# Nanobody replacements against a TetR-type protein

The target is an HTH tetR-type domain-containing protein from the Terrabacteria group.

Target sequence: MVRAKITDIERESSAEKVEQILQGAMQEFLAHGFAGTSMDRVAATAGVSKATVYSHFTDKEGLFKALIERLARKKFHSIFGNEPLEGEPSQVLRQVGSKALEQMREDQEHCAFMRVLIGESARFPELAKVCVRAMMKPVFETMSKYLASHPELKIADPEAVARIIVGSLVHFHITQDVLHGKDIISMEGDRILDTMIDLIMKSAR

Starting nanobody, numbered sequentially like the target: QVQLQESGGGLVQAGGSLRLSCAASGSTVSKYTMTWYRQAPGKQREWVATMFRSGSTYYASSVEGRFTLSRDNAKNTVYLQMNSLKPEDTAVYYCNLMKGTNSYWGQGTQVTVSS

This is the structural model for those sequences.
């Protein structure tokens, strides 16, 4: 009957509208920050009605949380894949690290998002915490568990080492790409990554 | 652009030795991590040894003490000295260089260890 067909069209259209809304939200947040974004502007940019936006998201905070969670899943998957980390540590760390550096360097949205996140964090600490919980925490946990599962590395504090690994690569990205430093203090990503892995392997003896 | 050429494989009796070479062009071996892998028929590729740009070397437990990595920067070549060879070492040996996310492999060189 027509109602059943309309419901199916609305479900398919609903998924498309969620994606449209999130794309519009990203655009507005990157251009105007959290404070300068409104649900009305997101609706306009996404090409959907205000009613449609509110039917999926209660408020701006909920929309931003959903956007961050979507970005976090996509970035995590592109770096770590769907399967547990397996294999010899020097090779696994090399593969994961070079994928992370590639993704951070080539994703202009990532650079712009990083700027908004840091710039808004003092004014909107609860939204900054969403980023920590959704983006940073799963990465640290995955890396810490992997390091802990390899006792031959003789790492006394896998959580701290995971933070050092991630922090070194993120800071490299911030310096070279976000702050436009690669023409001033040039370094190839392979150099810092391979040196870091070598240091970790040396600590095992 | 990056090309790796393995050589030095062959047939050897158990307890014997071989020296594999990996000559590189289009990239400098001392700037990158260089890795040897091997693959026996019907088995998955197995990590053998890694040399970091510092010259530090690390080995799989199955070959540690018997295999030694070295490099000659003037010849842009990495060597795998294989001593006390066992029939279990029979495989095609591959040299690998990673540059960013790009992985470069040679054609491989066959090592056959007869009992």
């Amino acid at each position: 009957m027509v109602r059943a067909k309309i419901t199916d069209i609305e479900r398919e259209s609903s998924a498309e509208k969620v994606e449209q809304i999130l794309q519009g939200a990203m655009q507005e947040f990157l251009a105007h920050g959290f404070a300068g974004t409104s649900m009305d502007r997101v609706a306009a940019t996404a090409g959907v009605s205000k009613a449609t936006v509110y039917s999926h998201f209660t408020d701006k905070e909920g929309l931003f949380k959903a956007l961050i969670e979507r970005l976090a899943r996509k970035k995590f998957h592109s770096i770590f894949g769907n399967e547990p980390l397996e294999g010899e540590p020097s090779q696994v760390l090399r593969q994961v690290g070079s994928k992370a550096l590639e993704q951070m360097r080539e994703d202009q949205e990532h650079c712009a998002f990083m700027r908004v996140l840091i710039g808004e964090s003092a004014r909107f600490p609860e939204l900054a915490k969403v980023c920590v919980r959704a983006m940073m925490k799963p990465v640290f946990e995955t890396m810490s568990k992997y390091l802990a599962s390899h006792p031959e590395l003789k790492i006394a504090d896998p959580e701290a080492v995971a933070r050092i690994i991630v922090g070194s690569l993120v800071h490299f990205h911030i310096t070279q790409d976000v702050l436009h430093g690669k023409d001033i203090i040039s370094m190839e990503g392979d150099r810092i990554l391979d040196t870091m892995i070598d240091l970790i392997m040396k600590s095992a003896r | 652009q990056v090309q790796l050429q393995e050589s030095g494989g062959g047939l050897v009796q158990a307890g014997g030795s071989l020296r594999l070479s990996c000559a590189a062009s289009g990239s400098t071996v001392s700037k990158y991590t260089m890795t040897w892998y091997r693959q026996a028929p019907g088995k998955q590729r197995e990590w053998v040894a890694t040399m970091f740009r510092s010259g530090s070397t690390y080995y799989a437990s199955s070959v540690e003490g018997r295999f030694t990595l070295s490099r000659d920067n003037a010849k842009n070549t990495v060597y795998l000295q294989m001593n006390s060879l066992k029939p279990e070492d029979t495989a095609v040996y591959y040299c690998n260089l990673m540059k960013g996310t790009n992985s470069y492999w040679g054609q491989g060189t066959q090592v056959t260890v007869s009992s």

All structures and effects on binding here are computed, not measured: they reflect how a structure prediction model judges the interface.

## Thr33Tyr/Met98Gln

Problem: What happens with tyrosine at position 33 in the binder's CDR1 and glutamine at 98 in CDR3?

Solution: Computed binding goes down sharply. Thr33 originally hydrogen-bonds to target Asp194, while Met98 lies against target Arg94 and bonds to it through its backbone. The variant cannot be placed reliably, so neither replacement can be singled out.

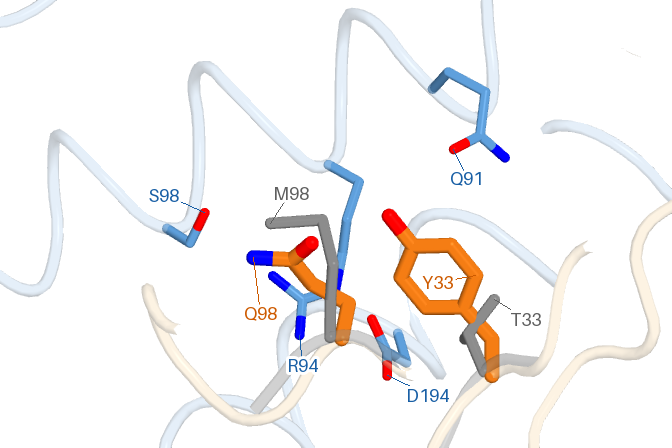
Thr33Tyr/Met98Gln overlaid on the earlier pose near target Arg94 and Asp194, with old side chains gray, new ones orange and target residues blue. Throughout, dashed lines are the polar contacts of just the one model drawn; the text follows the consensus of the predictions, so the two can differ.

## Met98Tyr

Problem: How does an aromatic ring alone fare at binder position 98?

Solution: This is a large predicted loss. No trustworthy pose emerges to compare with methionine's hold on target Arg94. Perhaps a flexible chain fits here more easily than a rigid ring.

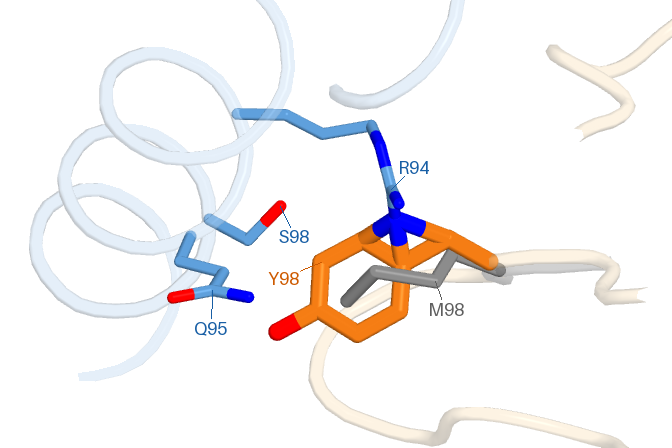
Met98Tyr beside target Arg94, Gln95 and Ser98.

## Tyr32Lys/Thr101Val

Problem: What do lysine in CDR1 and valine in CDR3 do together?

Solution: The pair is predicted to boost binding and becomes the best design so far. Tyr32 only rests against target Asp190, whereas positively charged Lys32 forms a salt bridge with it. Val101 gives up threonine's hydrogen bond to target Glu102 but packs against target Ser98, Lys99 and Glu102. The charge pairing is a plausible cause, though the replacements share the credit.

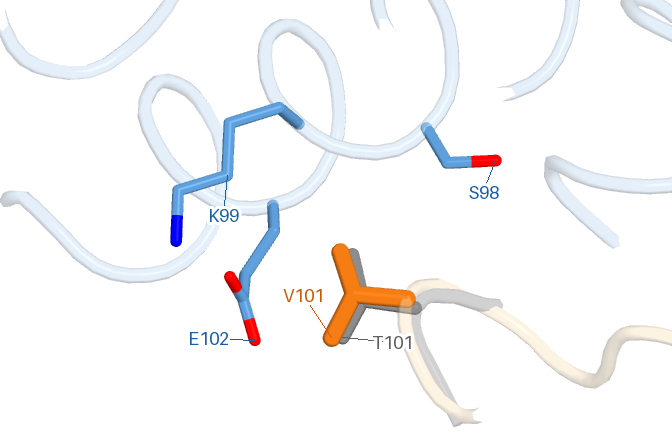
Thr101Val beside target Ser98, Lys99 and Glu102.

## Tyr58Asp/Gly100Leu

Problem: How does the binder take aspartate in CDR2 and leucine in CDR3?

Solution: It becomes a much poorer predicted binder. Tyr58 had lain against target Met201, Lys202 and Arg205, and Gly100's backbone had bonded to target Arg94, Ser98 and Asp190. The nanobody now docks differently, with Asp58 at target Ser49 and Thr52, and Leu100 at target Gln23, Met26 and Glu109.

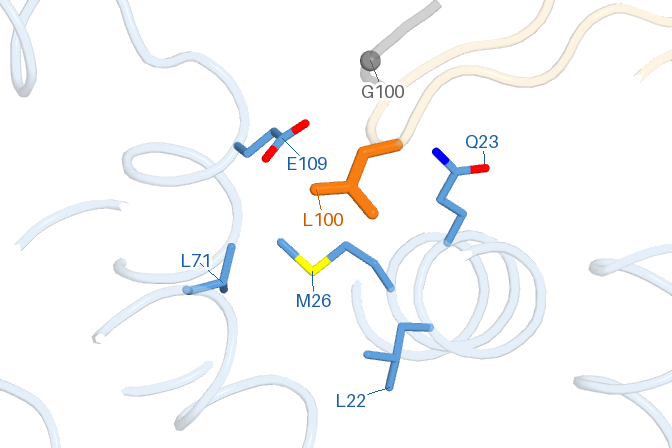
Gly100Leu near target Gln23, Met26 and Glu109, with the old binder overlaid on the new pose.

## Gly100Leu

Problem: What does the CDR3 leucine do by itself?

Solution: Computed binding falls steeply. Leu100 contacts target Ser98, Leu101 and Gly189, but glycine's backbone hydrogen bonds disappear, as does the binder's Tyr37 packing against target Gln91. Having no side chain probably lets glycine bring the loop close to the target.

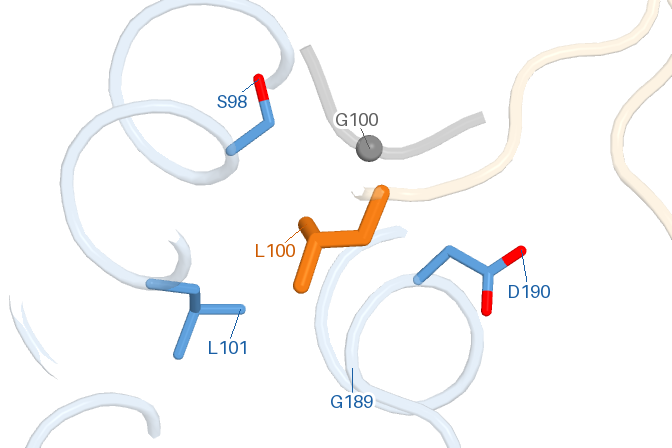
Gly100Leu among target Ser98, Leu101, Gly189 and Asp190.

## Thr35Trp

Problem: What follows when a small CDR1 residue becomes tryptophan?

Solution: The result is a predicted gain, and Trp35 is carried forward. Threonine only grazes target Gln91, while the broad indole ring packs against both Gln91 and Arg94, apparently filling unused space. The binder's Tyr37 and Asn96 gain hydrogen bonds to target Arg94, although the backbones of Met98 and Gly100 lose theirs.

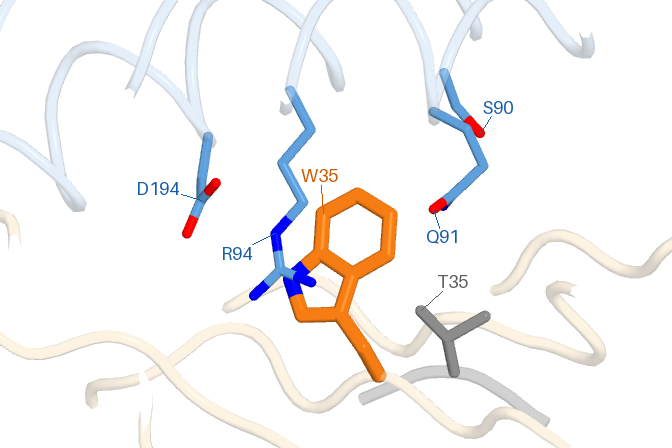
Thr35Trp beside target Ser90, Gln91, Arg94 and Asp194.

## Met98Tyr with Trp35 present

Problem: How does tyrosine at binder position 98 behave in this new setting?

Solution: It underperforms the best design so far in silico. Met98 reaches target Arg94, Ser98 and Asp190, whereas Tyr98 sits against Gln91, Arg94 and Gln95. The ring apparently cannot reproduce methionine's fit.

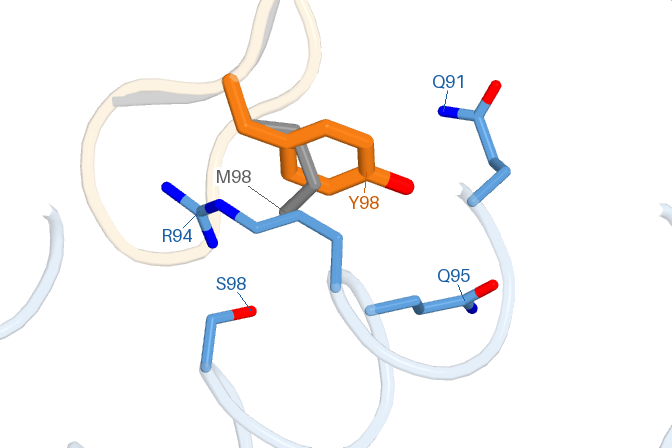
Met98Tyr near target Gln91, Arg94 and Gln95, with the old binder overlaid on the new pose.

## Thr57Ala/Ser103Leu

Problem: What comes of changing two peripheral residues, in CDR2 and CDR3?

Solution: Computed binding goes down. Thr57 only brushes target Arg205, and Ala57 bonds to it through its backbone. Ser103 has no stable partner, and Leu103 scarcely reaches target Arg94. These contacts do not explain the loss.

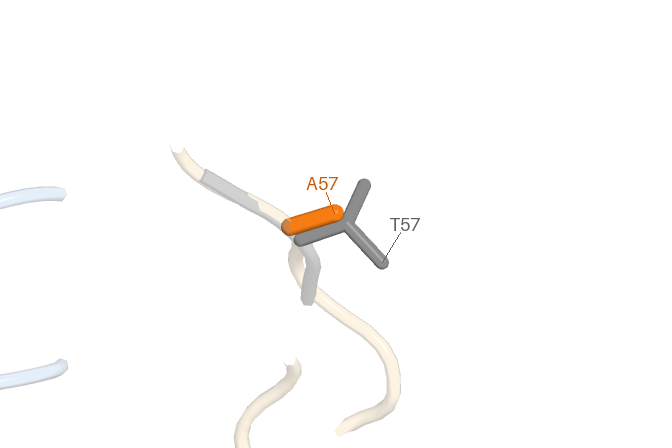
Thr57Ala, with no target residue close enough to draw.

## Arg53Lys/Gly100Asn

Problem: What if CDR2 swaps one positive residue for another while CDR3 takes asparagine?

Solution: The pair is predicted to diminish binding greatly. Arg53 had sat against the like-charged target Arg191, and Lys53 instead forms a salt bridge with target Asp157. Asn100 loses glycine's backbone bond to target Asp190 and just skims target Ala156. A new salt bridge evidently need not make up for lost contacts.

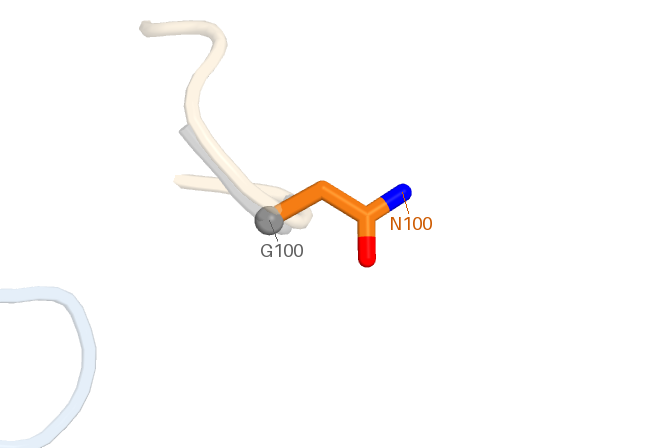
Gly100Asn, with the old binder overlaid on the new pose and no target residue close enough to draw.

## Thr33Ser/Tyr58Arg

Problem: How do serine in CDR1 and arginine in CDR2 compare with the residues they replace?

Solution: They make a poorer predicted binder. Ser33 preserves threonine's hydrogen bond and packing with target Asp194. Arg58 still touches target Met201 but loses tyrosine's contact with target Arg205 and its bond to the target's Lys202 backbone. That makes position 58 the likelier cause, perhaps because arginine suits such positive neighbors poorly.

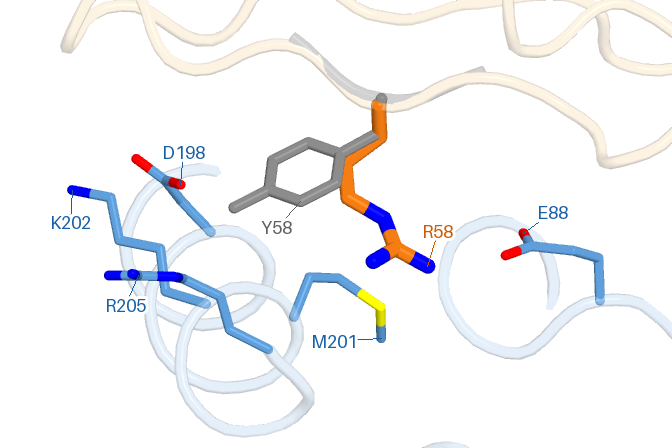
Tyr58Arg near target Met201, Lys202 and Arg205.

## Lys32Tyr/Trp35Thr

Problem: What happens when both CDR1 positions return to their starting residues?

Solution: Computed binding drops a long way. The salt bridge to target Asp190 gives way to simple packing, and Thr35 hardly reaches target Gln91. The hydrogen bonds from the binder's Tyr37 and Asn96 to target Arg94 also vanish. This supports keeping Lys32 and Trp35, without isolating lysine's share.

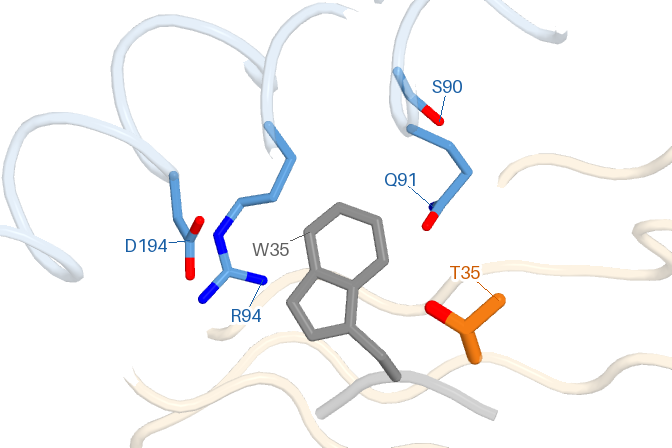
Trp35Thr beside target Ser90, Gln91, Arg94 and Asp194.

## Phe52Arg/Gly100Tyr

Problem: What is the effect of arginine in CDR2 alongside tyrosine in CDR3?

Solution: The design shows a predicted loss and takes a different pose. Phe52 had covered target Asp194, Ile197 and Asp198. Arg52 forms salt bridges with target Asp190 and Asp194 but also approaches the positive Arg94. Tyr100 abandons glycine's bond to target Asp190 for target Leu71, Lys75, Gln103 and Asp107. Either replacement could be responsible.

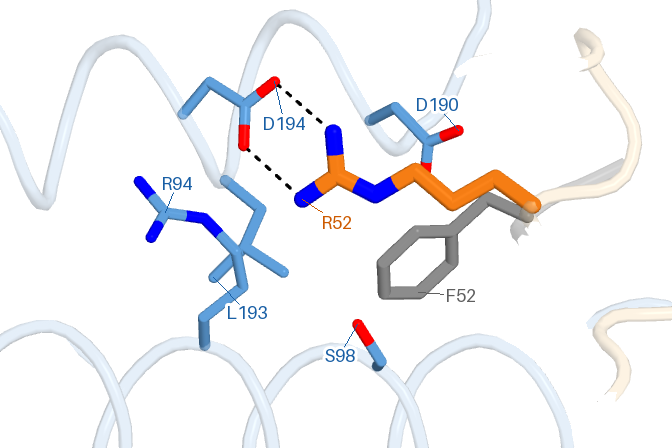
Phe52Arg near target Arg94, Asp190 and Asp194, with the old binder overlaid on the new pose.

## Trp35Lys/Tyr58Gln

Problem: What if aromatic residues in CDR1 and CDR2 become flexible, polar ones?

Solution: The design badly underperforms in silico. Trp35's contacts around target Arg94 and Tyr58's around target Met201 are gone. The binder settles elsewhere, with Lys35 bonding to the target backbone at Thr45 and Ala46, and Gln58 to target Ser49 and Thr52. The rings may help anchor the earlier pose.

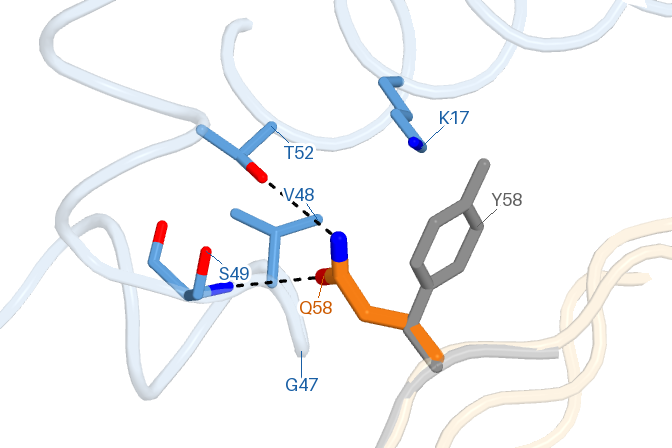
Tyr58Gln near target Val48, Ser49 and Thr52, with the old binder overlaid on the new pose.

## Ser56Gly/Gly100Asn

Problem: What results from removing a side chain in CDR2 and adding one in CDR3?

Solution: Computed binding declines. Gly56 loses serine's hydrogen bond to target Lys202. Asn100 keeps the backbone bond to target Asp190 and adds contacts with target Glu188 and Gly189, while the binder's Lys32 gains a salt bridge to Glu188. The lost serine bond or reduced loop flexibility may outweigh these additions.

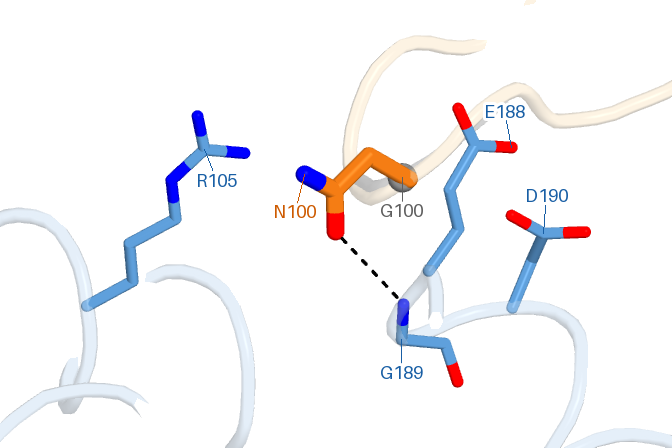
Gly100Asn near target Glu188, Gly189 and Asp190.

## Ser103Leu

Problem: What does leucine alone do at this outlying CDR3 position?

Solution: It is predicted to diminish binding. Where serine has no lasting contact, leucine makes only a glancing one with target Arg94. The binder's Gly100 gains a backbone-to-backbone bond with target Asp190, but Met98 stops packing against Arg94. The hydrophobic side chain seems to find little to bury itself against.

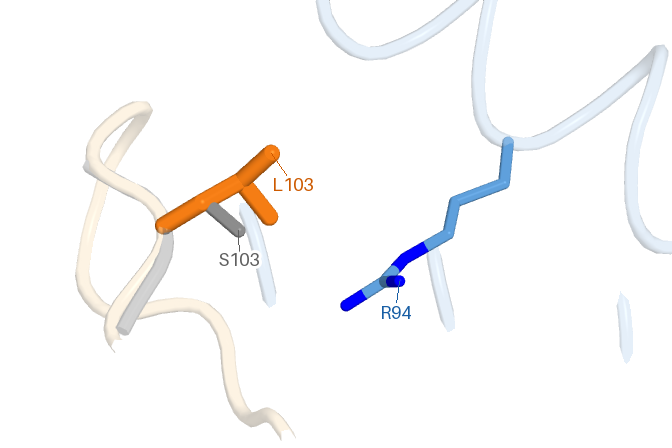
Ser103Leu near target Arg94.

## Phe52Leu/Tyr58Ile

Problem: How do branched aliphatic side chains compare with these CDR2 rings?

Solution: The variant is a poorer predicted binder, and its pose shifts. Leu52 leaves the target's Ile197 patch for Ser144, Ala148, Pro158 and Glu159. Ile58 leaves target Met201 and Arg205 and only skims Lys145, Ala148 and Ser149. Hydrophobicity alone seems insufficient, so ring shape may matter at one or both positions.

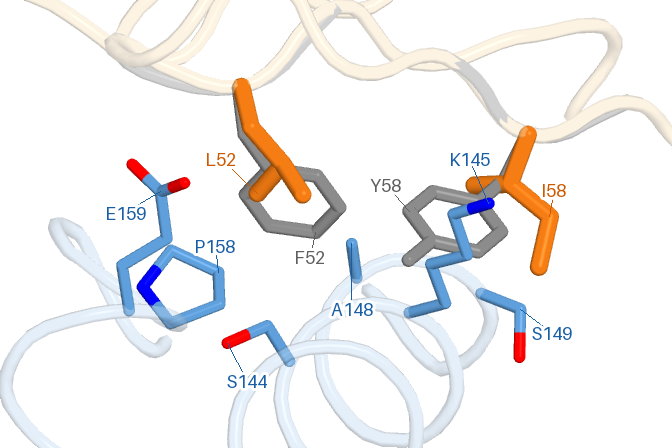
Phe52Leu/Tyr58Ile near target Ser144, Ala148 and Pro158, with the old binder overlaid on the new pose.

## Arg53Tyr/Ser56Arg

Problem: What happens when CDR2's positive charge moves from position 53 to 56?

Solution: Computed binding goes up, making this the best design so far. Arg53 had been next to target Arg191, a like charge, whereas neutral Tyr53 packs against target Asp194. Ser56's hydrogen bond to target Lys202 is exchanged for Arg56's salt bridge with target Asp198 and bonds to the backbone of Asp198 and Met201. The pose shifts, and the binder's Trp35 and Thr50 now hydrogen-bond to target Ser90. Better charge matching is a likely explanation.

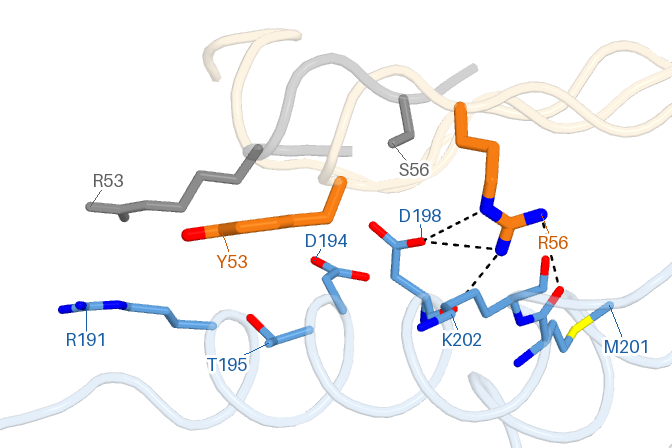
Arg53Tyr/Ser56Arg near target Arg191, Asp194, Asp198 and Lys202.

## Tyr53Arg

Problem: What if arginine returns to binder position 53 while Arg56 stays?

Solution: The reversal brings a predicted loss. Tyrosine's packing on target Asp194 gives way to arginine beside target Arg191, the pose shifts, and the bonds from Trp35 and Thr50 to target Ser90 disappear. Tyr53 therefore contributes in its own right, probably in part by avoiding repulsion.

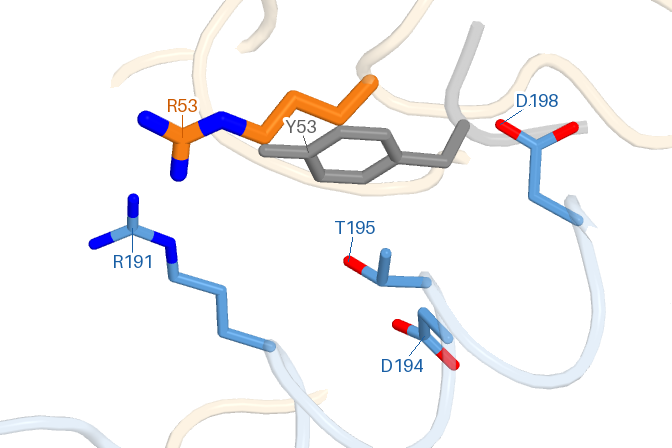
Tyr53Arg near target Arg191 and Asp194.

## The final design

The best design overall carries Tyr32Lys/Thr35Trp/Arg53Tyr/Ser56Arg/Thr101Val. It far outperforms the starting nanobody in silico, and its interface is predicted with confidence.

Final sequence: QVQLQESGGGLVQAGGSLRLSCAASGSTVSKKTMWWYRQAPGKQREWVATMFYSGRTYYASSVEGRFTLSRDNAKNTVYLQMNSLKPEDTAVYYCNLMKGVNSYWGQGTQVTVSS

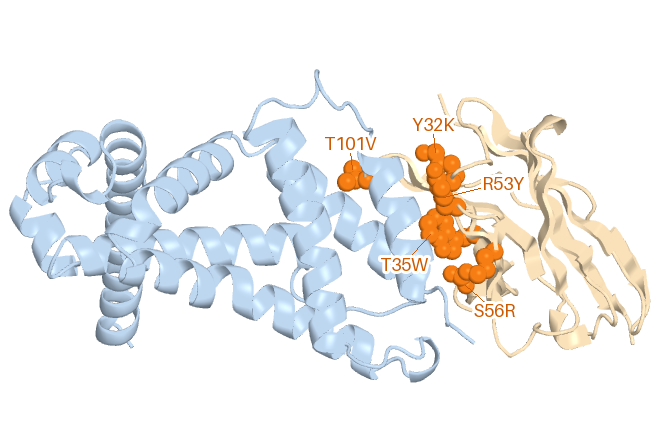
The final complex, with the target pale blue, the binder pale orange and side chains that differ from the start as orange spheres.

## What this target wants from a binder

The predictions favor a binder that spans two helical stretches of the target, Ser90 to Glu102 and Asp190 to Met201. On the first, they favor a large ring at binder position 35, against target Ser90, Gln91 and Arg94, with framework Tyr37 bonding to Gln91. CDR3 does best with flexible Met98 against target Arg94 and with Gly100, whose backbone bonds to target Arg94, Ser98 and Asp190. Val101 sits alongside, though its own contribution is unresolved.

On the second stretch, the favored design pairs positive residues with acidic ones: Lys32 with target Asp190, and Arg56 with target Asp198. It keeps small hydroxyl residues, Thr33 and Ser54, bonded to target Asp194 and Asp198. Aromatic residues supply the packing, with Phe52 over target Ile197 and Met201, Tyr53 on target Asp194, and Tyr58 along target Met201, Ala204 and Arg205.

The predictions argue against arginine at binder position 53, tyrosine at 98 and leucine at 100 or 103. Every design that gives position 100 a side chain or removes the ring at 35, 52 or 58 also loses computed binding, although most of these change two residues at once.